Q: How can a binder grip a helical surface that mixes greasy side chains with charged ones?

A: It has to cover the nonpolar patches while leaving the charges either paired or in water. Here the target is a beta-xylosidase from Actinomycetes, possibly just one domain of it, and the binder is a nanobody. All structures and binding effects described come from computational prediction, not from laboratory measurement.

Q: These are the starting sequences, each numbered sequentially rather than by an antibody scheme.

Target: MDRRARLWLEMSRSYHQKKDSLAALQTLQRATDISEESMRCHPLSRGIAGELVARGGRLVERDARSLATRLGLIV

Nanobody: QVQLQESGGGLVQAGGSLRLSCAASGSLSSNYFMGWYRQAPGKEREFVATIPYGGHTFYADSVKGRFTISRDNAKNTVYLQMNSLKPEDTAVYYCAVETFPLGSGGRAYDYWGQGTQVTVSS

Backbone model:
């Protein structure tokens, strides 16, 4: 995995744990822009995207669903 | 279309402090992270700290507890307070603005400053 993509994924996990859904989404989008193939295959990225769709709230819902589709999740 | 101007670098003794500033000018949306990266001679550029528009700060492990990032949204300015400096902190420090598309499907863009030298003598 590209080192920059891993950094943004680690940020996304941290923000997700803190319930900062917008920052979690934004950082995951950045990781995906850098290395989409890795994020599509990674259980952490798919898990965060799924949780953002289910529990992220109205502010992130549209973008989280778009990201989940991009990662190959059925949403 | 975004210009970044770093300031506040210099020479300081180990254990000392410096405060870096970076002012962003140009066309910016409200949806961006501001951050700091550094590059020591012979090494790859590494992440230092970032602050999202309205979110929580995030730090590299090597600087946690010593460095504090903050921002003034009215001035589009980010600051890095560096305390307890070590010779290992010697590097060129780069300011970055990382943008994020909202609801558009567009790609994010990164803007970088030219860097400011921080030298920590032992």
């Amino acid at each position: 995995m590209d080192r920059r993509a891993r950094l943004w994924l680690e940020m996304s996990r941290s923000y997700h744990q803190k319930k900062d859904s917008l920052a979690a989404l934004q950082t995951l989008q950045r990781a995906t822009d850098i290395s989409e193939e890795s994020m599509r295959c990674h259980p952490l990225s798919r898990g965060i995207a799924g949780e953002l769709v289910a529990r992220g709230g109205r502010l992130v819902e549209r973008d989280a669903r778009s990201l989940a589709t991009r990662l190959g999740l059925i949403v | 279309q975004v210009q970044l101007q770093e300031s506040g670098g210099g020479l300081v003794q180990a254990g000392g402090s410096l405060r870096l500033s970076c002012a962003a000018s140009g066309s910016l949306s409200s949806n961006y992270f501001m951050g700091w990266y550094r590059q020591a001679p012979g090494k790859e550029r590494e992440f230092v700290a970032t602050i999202p528009y309205g979110g929580h700060t995030f730090y590299a492990d090597s600087v946690k507890g010593r460095f504090t990032i903050s921002r003034d949204n009215a001035k589009n300015t980010v600051y890095l307070q560096m305390n307890s400096l070590k010779p290992e902190d010697t590097a060129v420090y780069y300011c970055a603005v990382e943008t994020f598309p909202l609801g558009s499907g567009g790609r994010a863009y990164d803007y970088w400053g030219q860097g400011t030298q921080v030298t920590v003598s032992s």

Is there any binding penalty in the first trial, p.Phe33Leu?

A: Yes, a penalty is predicted. The binder's Phe33, in CDR1, rests against the target's Trp8, Tyr15, Gln26 and Thr27. With leucine, no reliable binding arrangement emerges. Leucine is still greasy, but probably lacks the broad, flat face needed to span those residues. The starting design remains the running best.

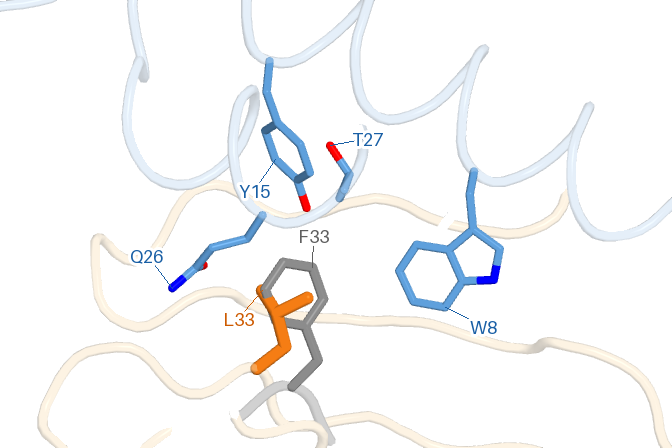
The p.Phe33Leu edit near target Trp8, Tyr15, Gln26 and Thr27, with the old side chain gray, the new one orange and target residues blue. Here and below, any dashes link polar atoms that lie close in one sampled model; the discussion ignores those that don't recur across predictions.

Q: Tell me whether p.Pro52Ile affects binding.

A: It seems to: predicted binding weakens sharply, and the edit is dropped. The binder's Pro52, in CDR2, lies against target Tyr15, whereas the isoleucine variant has no dependable placement. Proline's compact ring sits well on aromatic faces and restricts the backbone, and either property may matter.

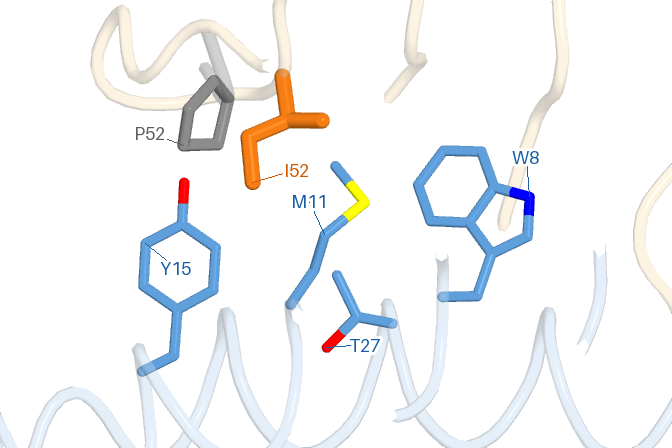
The p.Pro52Ile edit with target Trp8, Met11, Tyr15 and Thr27.

Q: What is your best estimate for p.Phe33Asp: does it strengthen, weaken or preserve binding?

A: It weakens binding greatly, by this estimate, and is discarded. The complex becomes uncertain. Aspartate removes the ring that meets target Trp8 and Tyr15, and would presumably pay to shed water in that largely nonpolar spot.

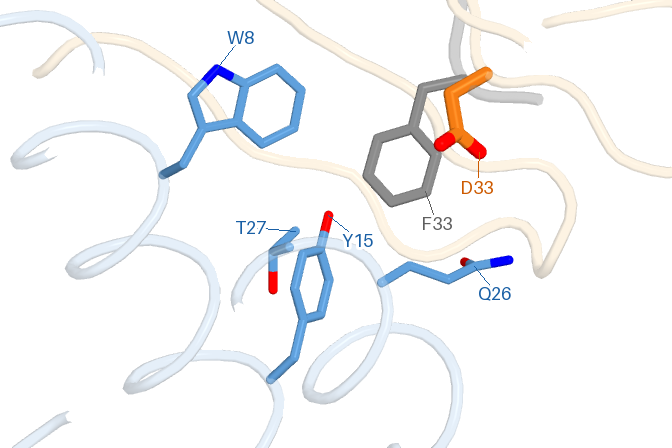
The p.Phe33Asp variant laid onto the earlier design's pose, with target Trp8, Tyr15, Gln26 and Thr27.

Q: After p.Phe33Pro, does binding go down?

A: Yes, far down in the prediction, again with no convincing arrangement. Proline probably cannot reach across from target Trp8 to Thr27, and may distort the binder's backbone. Phe33 stays, and the three replacements together suggest a need for a large aromatic side chain.

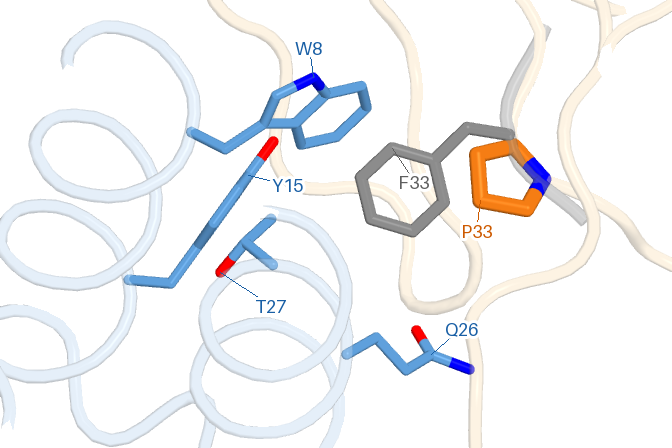
The p.Phe33Pro variant laid onto the earlier design's pose, with target Trp8, Tyr15, Gln26 and Thr27.

Q: Assume p.Thr57Ala is introduced. Is binding predicted to drop?

A: No, it's predicted to rise, and this becomes the running best. Binder position 57, in CDR2, only grazes target Tyr15 and Lys18 with either side chain, and the neighbouring His56 stops packing against Tyr15. These contacts don't explain the gain, though a smaller residue may let the loop settle more comfortably.

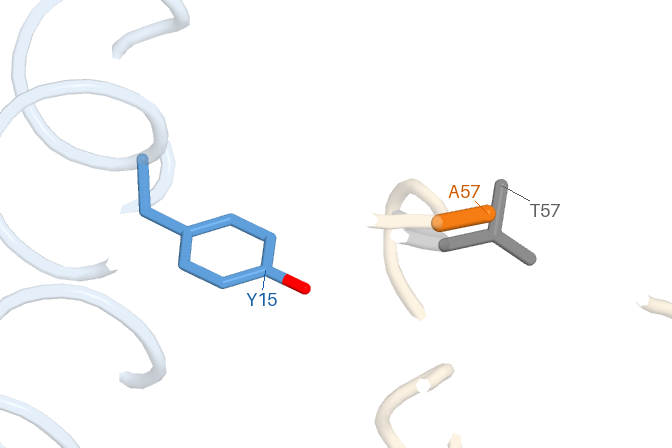
The p.Thr57Ala edit beside target Tyr15.

Q: Compare the p.Pro52Met variant with the running best: which binds more tightly?

A: The running best, by a wide predicted margin. Proline's contact with target Tyr15 gives way to a complex that cannot be placed with confidence. Flexible methionine does no better than branched isoleucine, so being hydrophobic is apparently not enough here. Pro52 is retained.

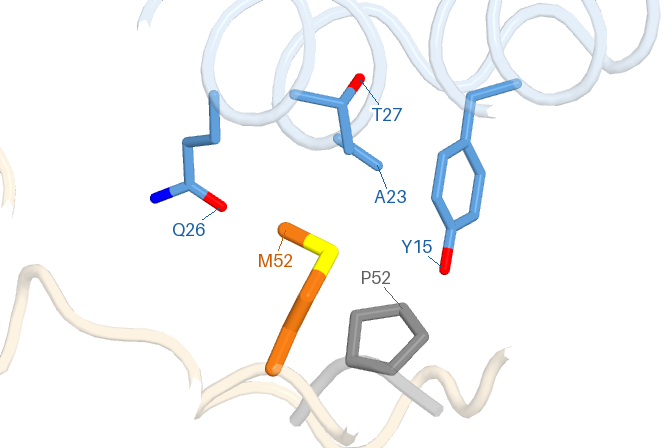
The p.Pro52Met edit with target Tyr15, Ala23, Gln26 and Thr27.

Q: Any penalty from p.Asp110Arg?

A: Yes, there is a computed penalty. In the running best, the binder's Asp110, in CDR3, forms salt bridges with target Arg4 and Arg30. Arginine gives up both and brings a positive charge close to Arg30. Other contacts shift too, with binder Asn31 gaining a hold on Leu22 and Gln26 while Phe47 leaves Met11, but the lost charge pairing is the likeliest cause. Asp110 stays.

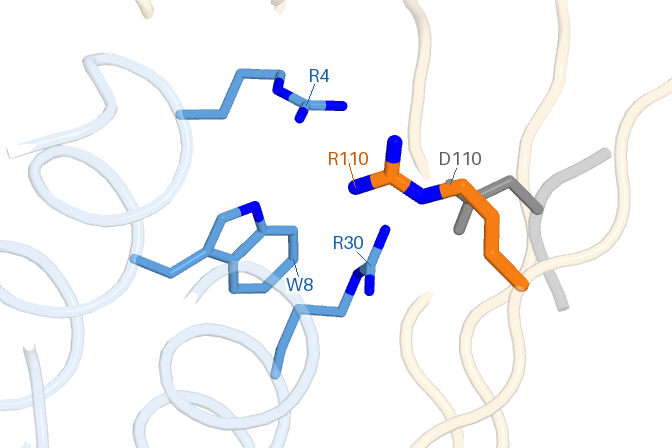
The p.Asp110Arg edit with target Arg4, Trp8 and Arg30.

Q: Does p.Phe100Ser affect how the binder holds the target?

A: It seems to: modelled binding improves, and the edit joins Ala57 in the running best. The binder's Phe100, in CDR3, leans on target Trp8, Gln26 and Arg30. Serine keeps only the Gln26 contact and adds a hydrogen bond to Gln29, while binder Phe33 loses touch with Ala23. A small hydroxyl group may suit these glutamines better than a bulky ring, even though it covers less surface.

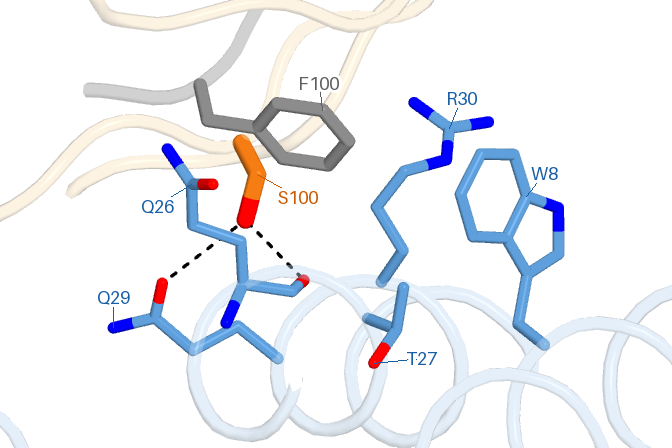
The p.Phe100Ser edit with target Trp8, Gln26, Thr27, Gln29 and Arg30.

Q: Would you estimate that p.Glu98Leu strengthens, weakens or preserves binding?

A: Weakens, by this estimate, so it is set aside. The binder's Glu98, in CDR3, lies along target Trp8 and Arg30 and forms a salt bridge with the latter. Leucine touches both but cannot pair with the charge. Among other shifts, binder Thr99 loses its backbone hydrogen bond to Arg30 and Phe33 comes away from Trp8. Packing alone seems a poor substitute for the acid.

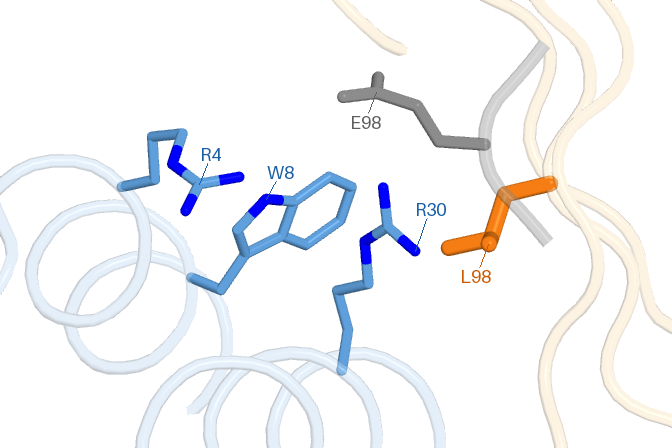
The p.Glu98Leu edit with target Arg4, Trp8 and Arg30.

Q: If p.Pro52Ile is tried again, now alongside Ala57 and Ser100, does binding go down?

A: Yes, predicted binding falls steeply. Where proline meets target Tyr15, isoleucine once more yields no trustworthy arrangement. The preference for proline holds in both backgrounds, and the running best is unchanged.

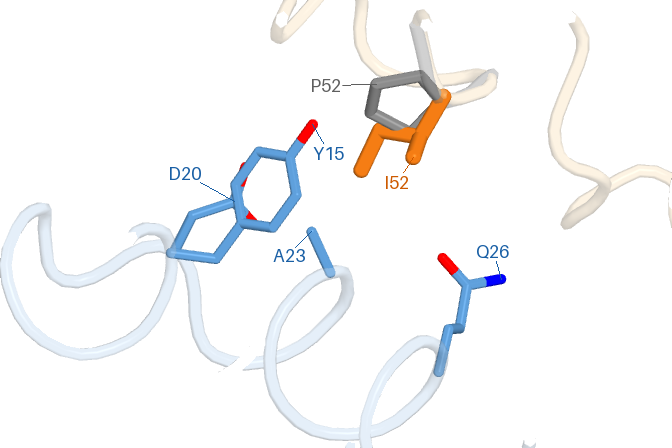
The p.Pro52Ile variant laid onto the earlier design's pose, with target Tyr15, Asp20, Ala23 and Gln26.

Q: Suppose p.Ala57Leu is made. Is binding expected to drop?

A: Yes, it's expected to drop a long way, so Ala57 stays. Leucine, like alanine, merely brushes target Tyr15 and Lys18. Binder His56 gains contacts with Tyr15 and Asp20, but Pro52 loses its seat on Tyr15. Extra bulk may rearrange CDR2, which would fit alanine also outdoing threonine.

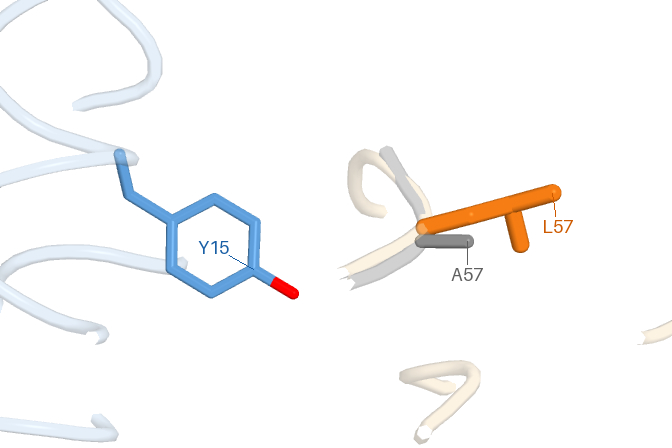
The p.Ala57Leu edit beside target Tyr15.

Q: Which binds more tightly, the p.Phe58Ile variant or the running best?

A: The running best does in the prediction, and it stands. The binder's Phe58, in CDR2, covers target Met11 and Ser14. Isoleucine touches Tyr15 instead, and binder Gly103 loses its backbone hydrogen bond to Asp63. A short, branched side chain probably cannot lie along this stretch of helix as a ring does.

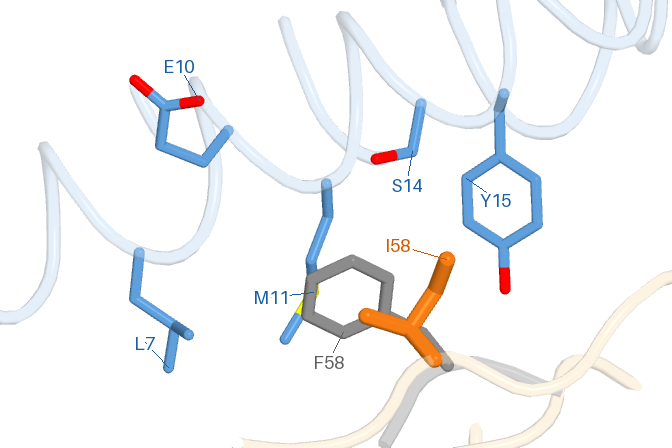
The p.Phe58Ile edit with target Leu7, Glu10, Met11, Ser14 and Tyr15.

Q: Does p.Phe58Tyr carry any penalty?

A: None; it's a predicted bonus, and Tyr58 enters the running best. Tyrosine covers target Met11 and Ser14 just as phenylalanine does. Its hydroxyl may be comfortable at a water-exposed edge, but no new hydrogen bond appears, so the contacts leave the gain unexplained.

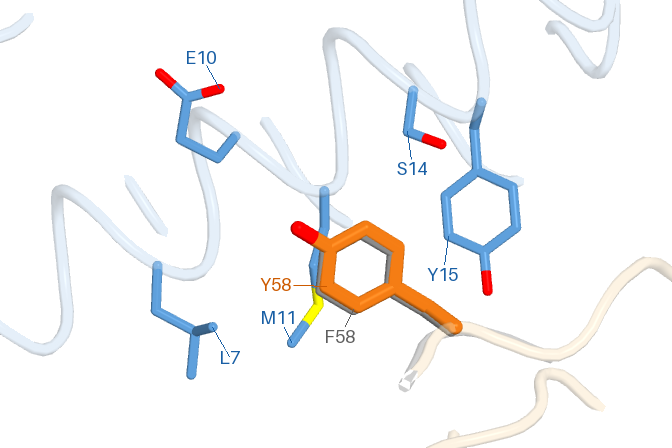
The p.Phe58Tyr edit with target Leu7, Glu10, Met11, Ser14 and Tyr15.

Q: Tell me whether p.His56Gly changes binding.

A: It doesn't appear to in the model, and the edit is not adopted. The binder's His56, in CDR2, makes a backbone hydrogen bond to target Tyr15 and rests against Lys18. Glycine loses the Lys18 contact but keeps the bond, which suggests that the side chain contributes little.

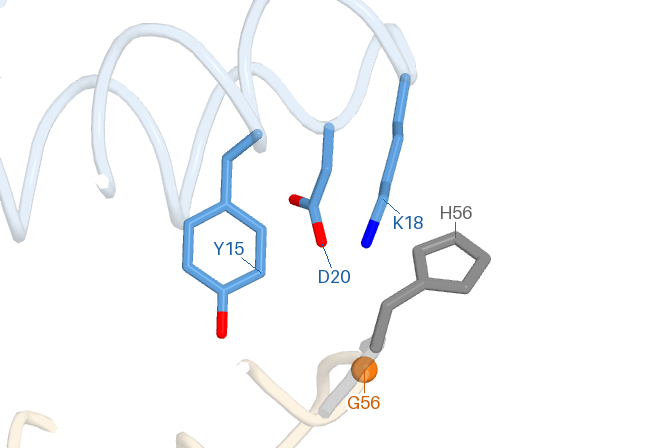
The p.His56Gly edit with target Tyr15, Lys18 and Asp20.

Q: And your best estimate for p.His56Met: stronger, weaker or preserved?

A: Roughly preserved, by this estimate, so His56 remains. Methionine keeps the backbone bond to target Tyr15 and the Lys18 contact, and also reaches Asp20. Elsewhere, binder Ser100 loses a hydrogen bond it makes in the running best to the backbone of Gln26. Three very different residues fare alike at position 56, so it looks tolerant.

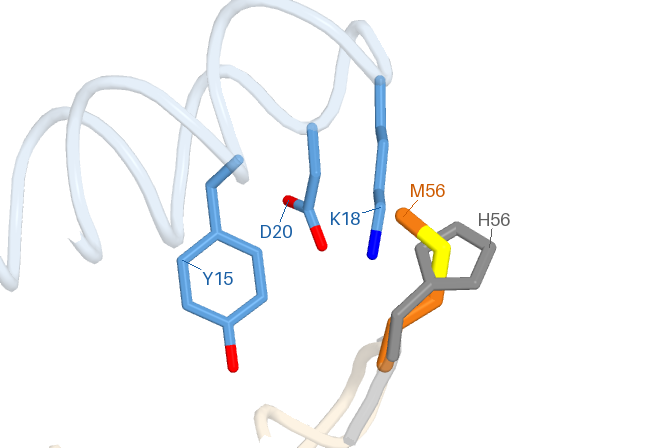
The p.His56Met edit with target Tyr15, Lys18 and Asp20.

Q: With p.Tyr58Arg, is binding going down?

A: Yes, computed binding goes down heavily, and Tyr58 is kept. The ring's contacts with target Met11 and Ser14 give way to an uncertain complex. A flexible, charged side chain is probably a poor cover for methionine. Taken with isoleucine, this points to an aromatic preference.

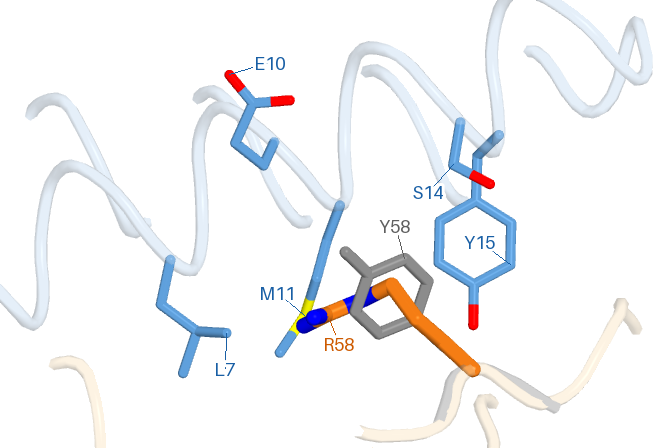
The p.Tyr58Arg variant laid onto the earlier design's pose, with target Leu7, Glu10, Met11, Ser14 and Tyr15.

Q: Assume p.Glu98Pro goes in. Is a drop predicted?

A: Yes, a large one, and the edit is left out. In the running best, Glu98 pairs with both Arg4 and Arg30 of the target and lies against Trp8. Proline only touches Arg30, and binder Thr99 and Ser100 lose their hydrogen bonds to Arg30 and Gln26. Like leucine, it removes the charge, and its rigid backbone may also disturb CDR3.

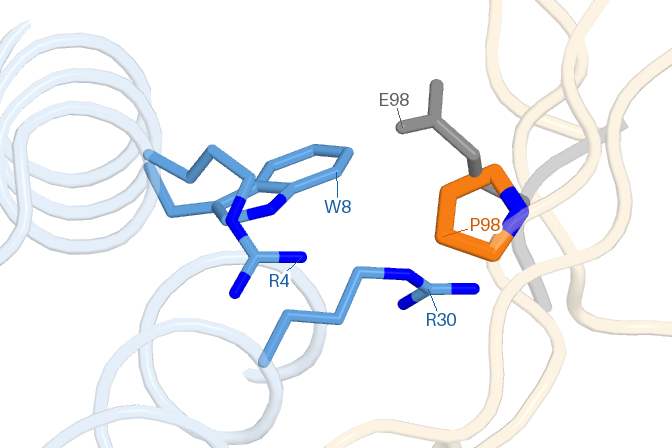
The p.Glu98Pro edit with target Arg4, Trp8 and Arg30.

Q: Between the p.Ser30Gln variant and the running best, which binds more tightly?

A: Neither; they look equivalent in the prediction, so Ser30 stays. This CDR1 residue of the binder only skims target Gln26, and glutamine makes no consistent contact. The position probably faces mostly water, where either polar residue is at ease.

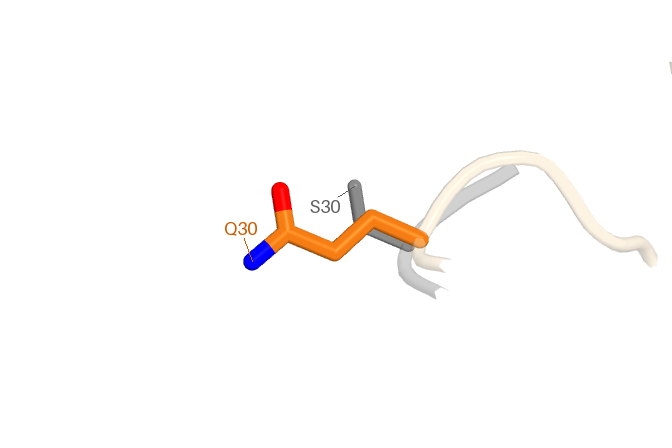
The p.Ser30Gln edit, with no target residue close enough to be drawn.

Q: Any binding penalty from p.Asp110Gly?

A: Yes, a heavy predicted penalty, so Asp110 is retained. Glycine gives up the salt bridges to target Arg4 and Arg30 and makes no lasting contact of its own. The binder's Glu44 also loses its salt bridge to Arg3, and Thr99 and Ser100 lose their hydrogen bonds. Since even an uncharged replacement suffers, the acid itself seems important, and glycine's flexibility may add to the harm.

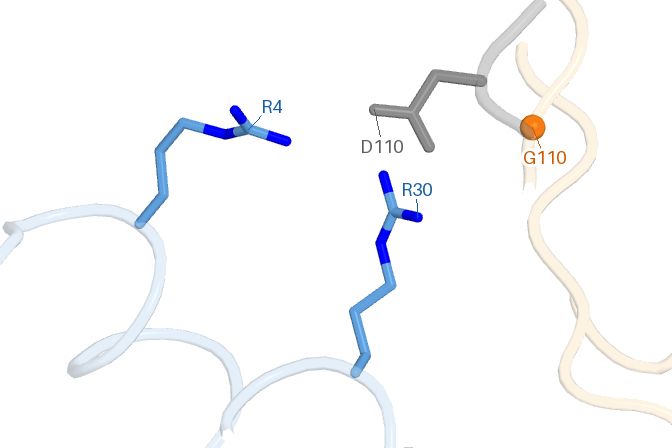
The p.Asp110Gly edit with target Arg4 and Arg30.

Q: Which design is best overall?

A: The one carrying p.Thr57Ala/p.Phe58Tyr/p.Phe100Ser. It is predicted to bind far better than the starting design, with a confidently modelled interface.

Final nanobody: QVQLQESGGGLVQAGGSLRLSCAASGSLSSNYFMGWYRQAPGKEREFVATIPYGGHAYYADSVKGRFTISRDNAKNTVYLQMNSLKPEDTAVYYCAVETSPLGSGGRAYDYWGQGTQVTVSS

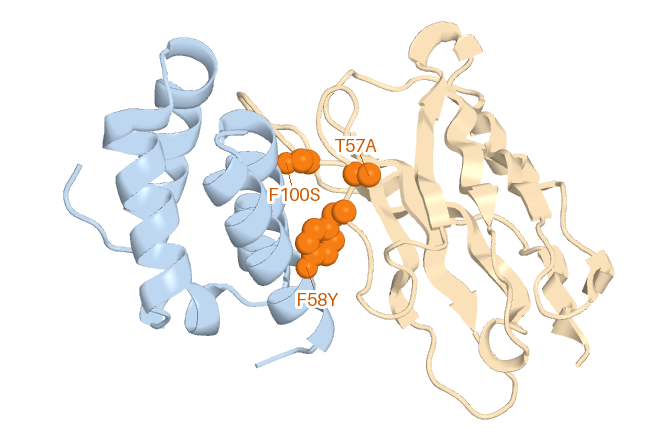
The whole final complex, with the target pale blue, the binder pale orange and the side chains that differ from the start as orange spheres.

Q: What does this target want from a binder?

A: The predictions favor an aromatic and proline core with acids beside it. The binder's Phe33 spans target Trp8, Tyr15, Gln26 and Thr27, Pro52 sits on Tyr15, and an aromatic at 58, preferably tyrosine, covers Met11 and Ser14. Glu98 and Asp110 pair with the target's Arg4 and Arg30.

Small residues are favored at two binder positions: alanine at 57, and serine at 100, which in the final design hydrogen-bonds to the backbone of target Gln26. Positions 30 and 56 tolerate the replacements tried. The binder's Glu44 with Arg3, Phe47 and Thr50 on Met11, Leu102 on Leu25 and Gln26, and Gly103 with Asp63 also belong to the modelled interface, but are not edited, so their preferences are unknown.

The predictions argue against removing the aromatic ring at 33 or 58, replacing Pro52, adding bulk at 57, or taking the negative charge away from 98 or 110.